Biochemist: How does a binder grip a surface where greasy side chains lie among charges and exposed backbone? The target is an actinomycete protein containing the LeuA allosteric (dimerisation) domain of 2-isopropylmalate synthase.

Its sequence is: MNSAAHHSTRTSGSAATTSNPFTERYGRRLPRGFADEAAGMNWRTMVDTFAPSTDRFHLADFSRRPLGRGITAYEAILATRTPQDEPGNFTAHRLTTRSCGDLTAMSDMLGSVGAPAEIEKFHQYEGTAFDGTESWCTIIRATCGRRSTWALGFGRDSTEASIAALLSAATRLHLR

The starting minibinder, 80 residues long, is: YKRGIYAPPDYVLVIVEEKKTGKLRAFGYPYPNLHLYSEEELEELAAEVAEKVAEKLKKDYGIDASDVYLDVDIAFNFGR

Structural biologist: The structures and binding outcomes all come from computed models, not measurements.

Biochemist: Each round makes a replacement in the running best binder. Is binding preserved with lysine 2 to arginine?

Structural biologist: Yes, essentially preserved in the prediction. Either positive side chain reaches from this loop to form a salt bridge with target Asp61. Lysine stays.

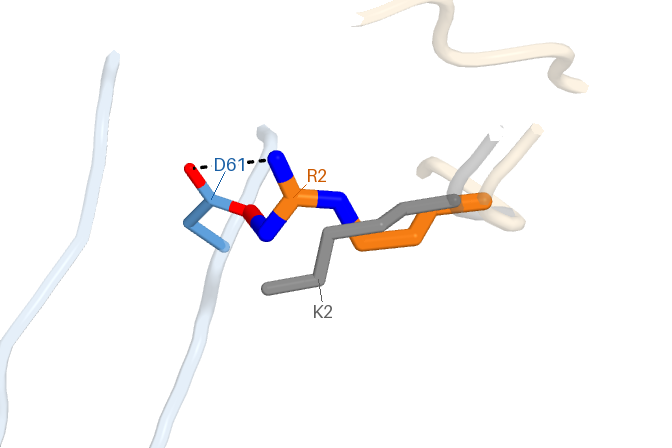
Lysine 2 to arginine beside target Asp61, with the old side chain gray, the new one orange and target residues blue. Dashes in these pictures mark polar contacts in a single prediction; only those that persist from model to model count as bonds in the text.

Biochemist: Does leucine 24 to glutamate give a poorer binder?

Structural biologist: Yes, a far poorer one is predicted. In the binder's second strand, Leu24 rests against target Ala92 and Arg94. The variant cannot be placed reliably, so I can only infer that a charge is costly in this snug spot. Leucine stays.

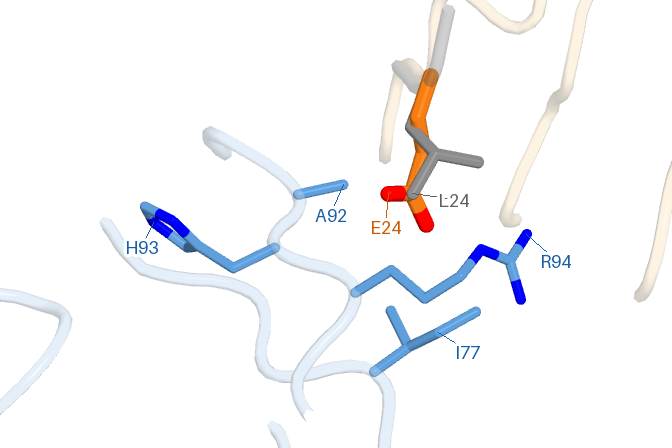
Leucine 24 to glutamate, laid onto the earlier pose, near target Ile77, Ala92 and Arg94.

Biochemist: Does proline 9 to tyrosine make the association less stable?

Structural biologist: No, the modelled association becomes more stable. This loop proline has no steady partner, whereas tyrosine lies against target Ser53 and Asp55 and hydrogen-bonds to the latter. A ring with a polar tip seems to suit that polar loop. The running best now carries Tyr9.

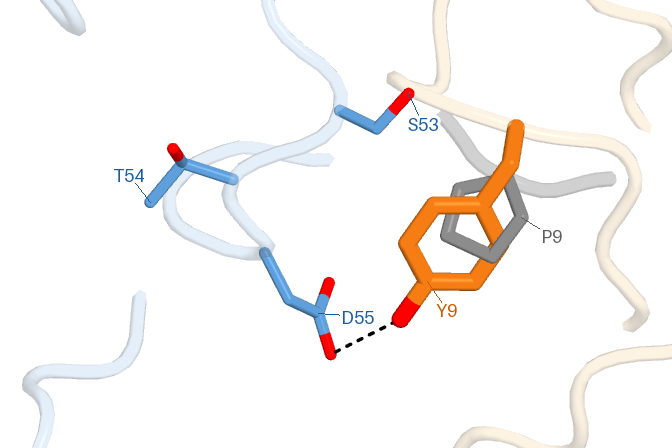
Proline 9 to tyrosine, with target Ser53, Thr54 and Asp55.

Biochemist: Is binding preserved with tyrosine 6 to asparagine?

Structural biologist: No, predicted binding is reduced. The binder's loop residue Tyr6 nestles against target Phe57, Ala164 and Leu167, with a backbone hydrogen bond to Leu59. Asparagine loses that bond and only grazes the site, probably being too small and polar for it. Tyrosine stays.

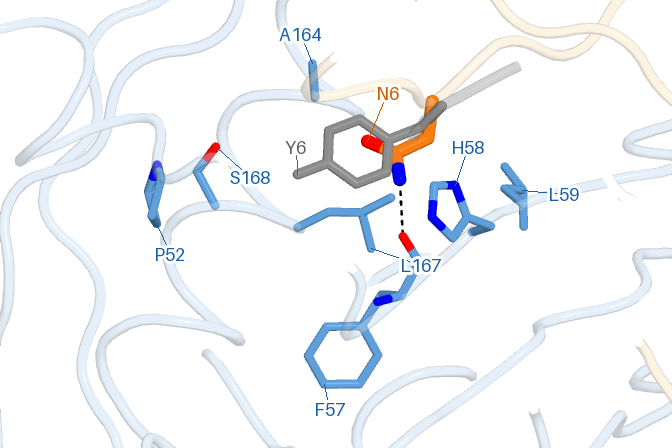
Tyrosine 6 to asparagine, with target Phe57, Leu59, Ala164 and Leu167.

Biochemist: Is the aspartate 73 to tyrosine variant a poorer binder than the running best?

Structural biologist: No, it is predicted to bind better. In the binder's third strand, aspartate touches target Ala60, while tyrosine extends to Asp61 too. Covering more surface and removing a negative charge near that aspartate may both help. Tyr73 is carried forward.

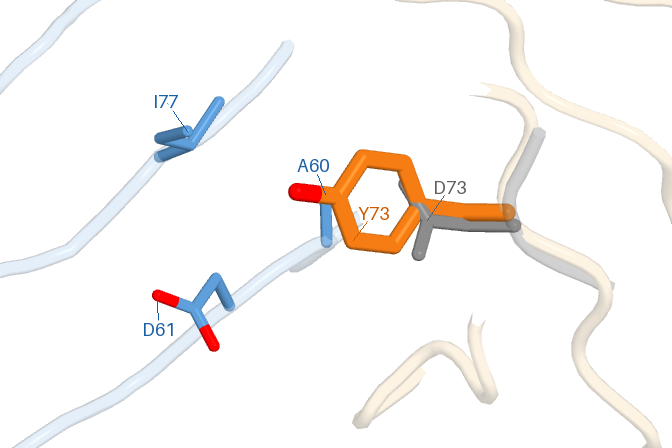
Aspartate 73 to tyrosine, with target Ala60, Asp61 and Ile77.

Biochemist: Does arginine 3 to lysine destabilize the association?

Structural biologist: No, computed stability is about the same. Lysine gives up this loop arginine's direct contact with target Arg156, but still puts a positive charge near it. Arginine stays.

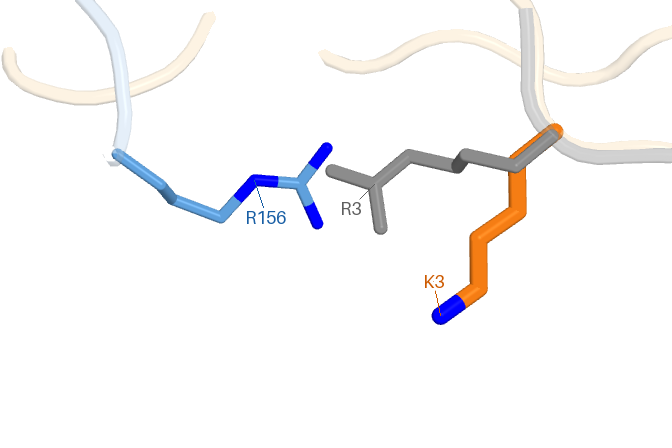
Arginine 3 to lysine, with target Arg156.

Biochemist: Is binding preserved with isoleucine 5 to alanine?

Structural biologist: Yes, essentially preserved in the model. Alanine loses contact with target Asp61, but keeps its contact and backbone hydrogen bond with Leu59 and adds a backbone bond to Ala60. Backbone pairing may matter more than bulk at this loop position. Isoleucine stays.

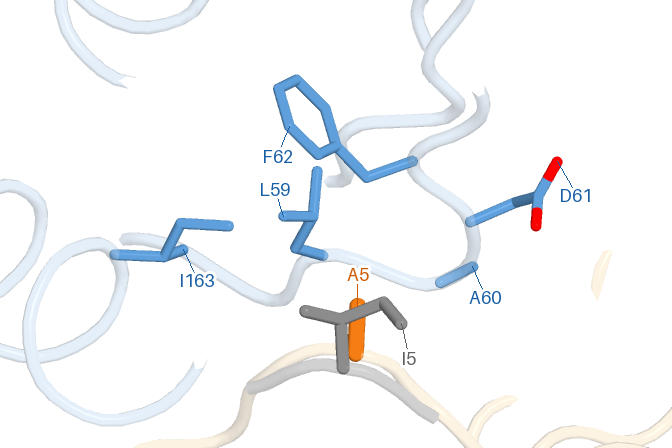
Isoleucine 5 to alanine, with target Leu59, Ala60 and Asp61.

Biochemist: Does proline 8 to tyrosine give a poorer binder?

Structural biologist: Yes, far poorer by prediction. Proline fits against target Ser53, Thr54 and His58. Tyrosine retains only Ser53, and binder Tyr11 loses its hydrogen bond to target Asp55. Proline's compact, rigid ring probably shapes the loop, and it stays.

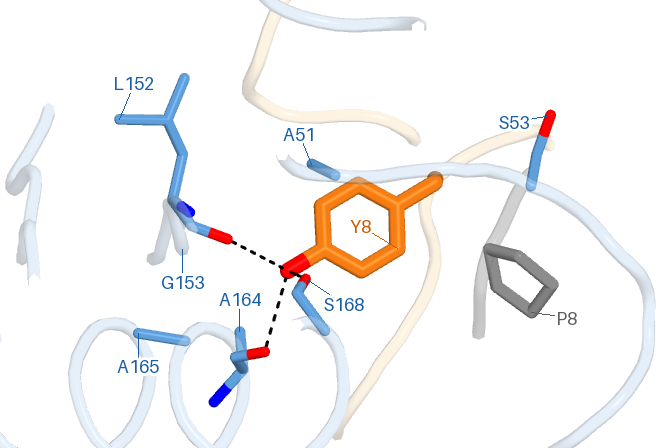
Proline 8 to tyrosine, with target Ala51, Ser53, Ala164 and Ser168.

Biochemist: Does alanine 7 to serine make the association less stable?

Structural biologist: No, expected stability is about the same. Alanine touches target His58 from the loop, and serine hydrogen-bonds to it, perhaps only repaying the cost of taking its hydroxyl out of water. Alanine stays.

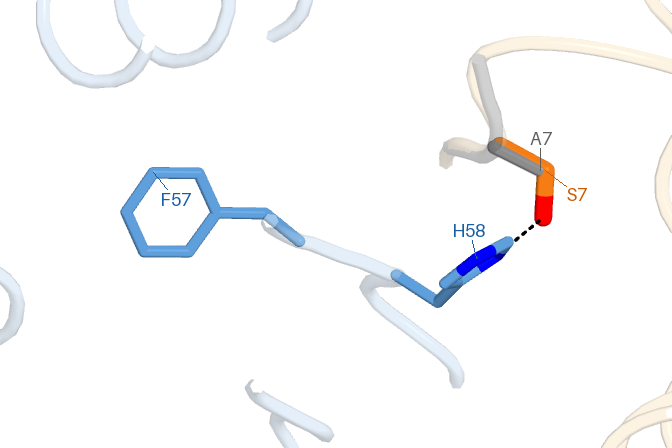
Alanine 7 to serine, with target Phe57 and His58.

Biochemist: Is binding preserved with tyrosine 6 to leucine?

Structural biologist: No, predicted binding is greatly reduced. Leucine keeps the backbone bond to target Leu59 and touches Glu160, Ile163, Ala164 and Leu167, but leaves Phe57. Binder Tyr11 also loses its hold on target Asp55. Being greasy is apparently not enough here, so tyrosine stays.

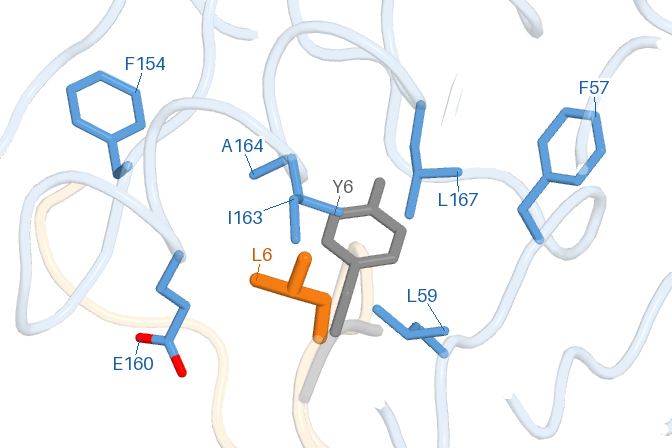
Tyrosine 6 to leucine, with target Phe57, Leu59, Ile163 and Leu167.

Biochemist: Is the phenylalanine 78 to arginine variant a poorer binder?

Structural biologist: No, it is modelled as equivalent. Both side chains lean on target Arg156 from a loop. Arginine adds a salt bridge to target Glu134, which repulsion from Arg156 may cancel. Phenylalanine stays.

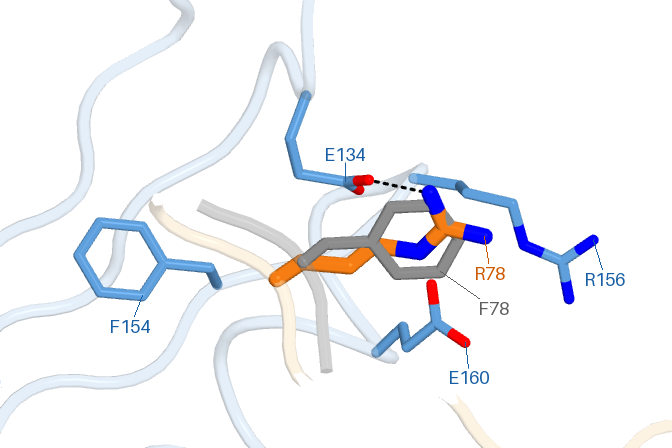
Phenylalanine 78 to arginine, with target Glu134 and Arg156.

Biochemist: Does tyrosine 6 to methionine destabilize the association?

Structural biologist: Yes, the computed association becomes less stable. Methionine reaches target Ala164 and Leu167, but loses Phe57 and the backbone bond to Leu59. Like asparagine and leucine, it lacks an aromatic ring, which may be what seats this position against target Phe57. Tyrosine stays.

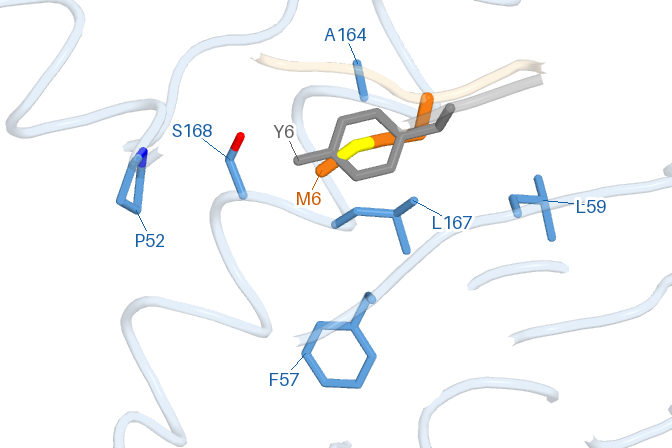
Tyrosine 6 to methionine, with target Phe57, Ala164 and Leu167.

Biochemist: Is binding preserved with alanine 75 to phenylalanine?

Structural biologist: Preserved and improved, the prediction says. Alanine makes no lasting contact from the binder's third strand, while phenylalanine reaches target Leu59 and Ala60, plausibly burying more nonpolar surface. Phe75 joins the running best.

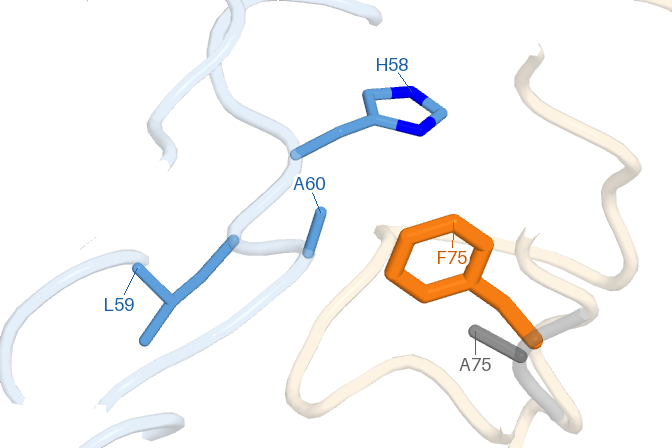
Alanine 75 to phenylalanine, with target His58, Leu59 and Ala60.

Biochemist: Does isoleucine 15 to valine give a poorer binder?

Structural biologist: No, an equivalent one is predicted. Either branched side chain meets target Ile77 from the binder's first strand, so the extra carbon seems dispensable. Isoleucine stays.

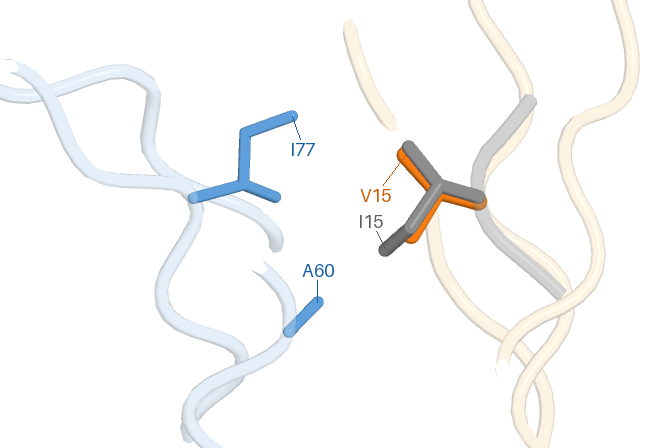
Isoleucine 15 to valine, with target Ala60 and Ile77.

Biochemist: Does alanine 7 to tyrosine make the association less stable?

Structural biologist: Yes, it is less stable in the model. Tyrosine keeps alanine's contact with target His58 and adds hydrogen bonds to Asp55 and the Ser53 backbone. However, binder Pro8 loses target Thr54 and His58, suggesting that the big ring displaces its neighbour. Alanine stays.

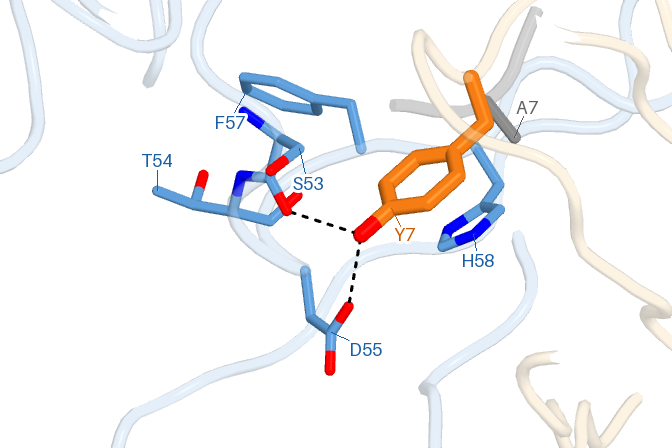
Alanine 7 to tyrosine, with target Ser53, Thr54, Asp55 and His58.

Biochemist: Which design comes out best overall?

Structural biologist: The one with Tyr9, Tyr73 and Phe75, which has a confidently modelled interface and is predicted to bind far better than the start.

Its sequence is: YKRGIYAPYDYVLVIVEEKKTGKLRAFGYPYPNLHLYSEEELEELAAEVAEKVAEKLKKDYGIDASDVYLDVYIFFNFGR

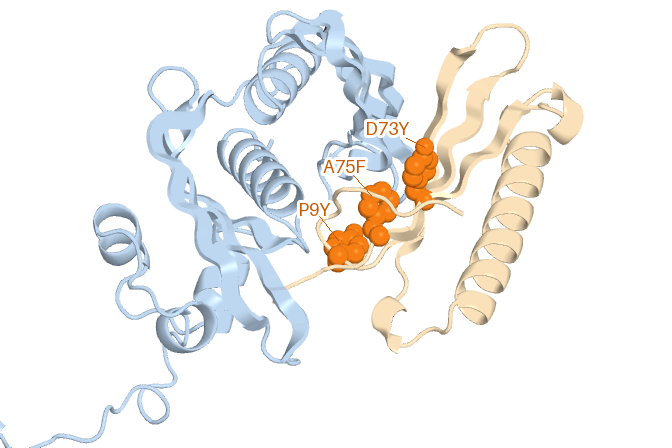
The final complex, with the target pale blue, the binder pale orange and side chains that differ from the start as orange spheres.

Biochemist: So what does this target want from a binder?

Structural biologist: The predictions favor a binder loop that pairs its backbone with target Leu59, with tyrosine at 6 against target Phe57, a small residue at 7, proline at 8 and tyrosine at 9 reaching target Asp55. On the binder's strands, they favor leucine at 24 and aromatic rings at 73 and 75, covering target Leu59 to Asp61.

Binder positions 2, 3, 5, 15 and 78 tolerate the replacements tried. The models argue against a negative charge at 24, a nonaromatic residue at 6, and bulky rings at 7 or 8, even where a ring adds hydrogen bonds of its own.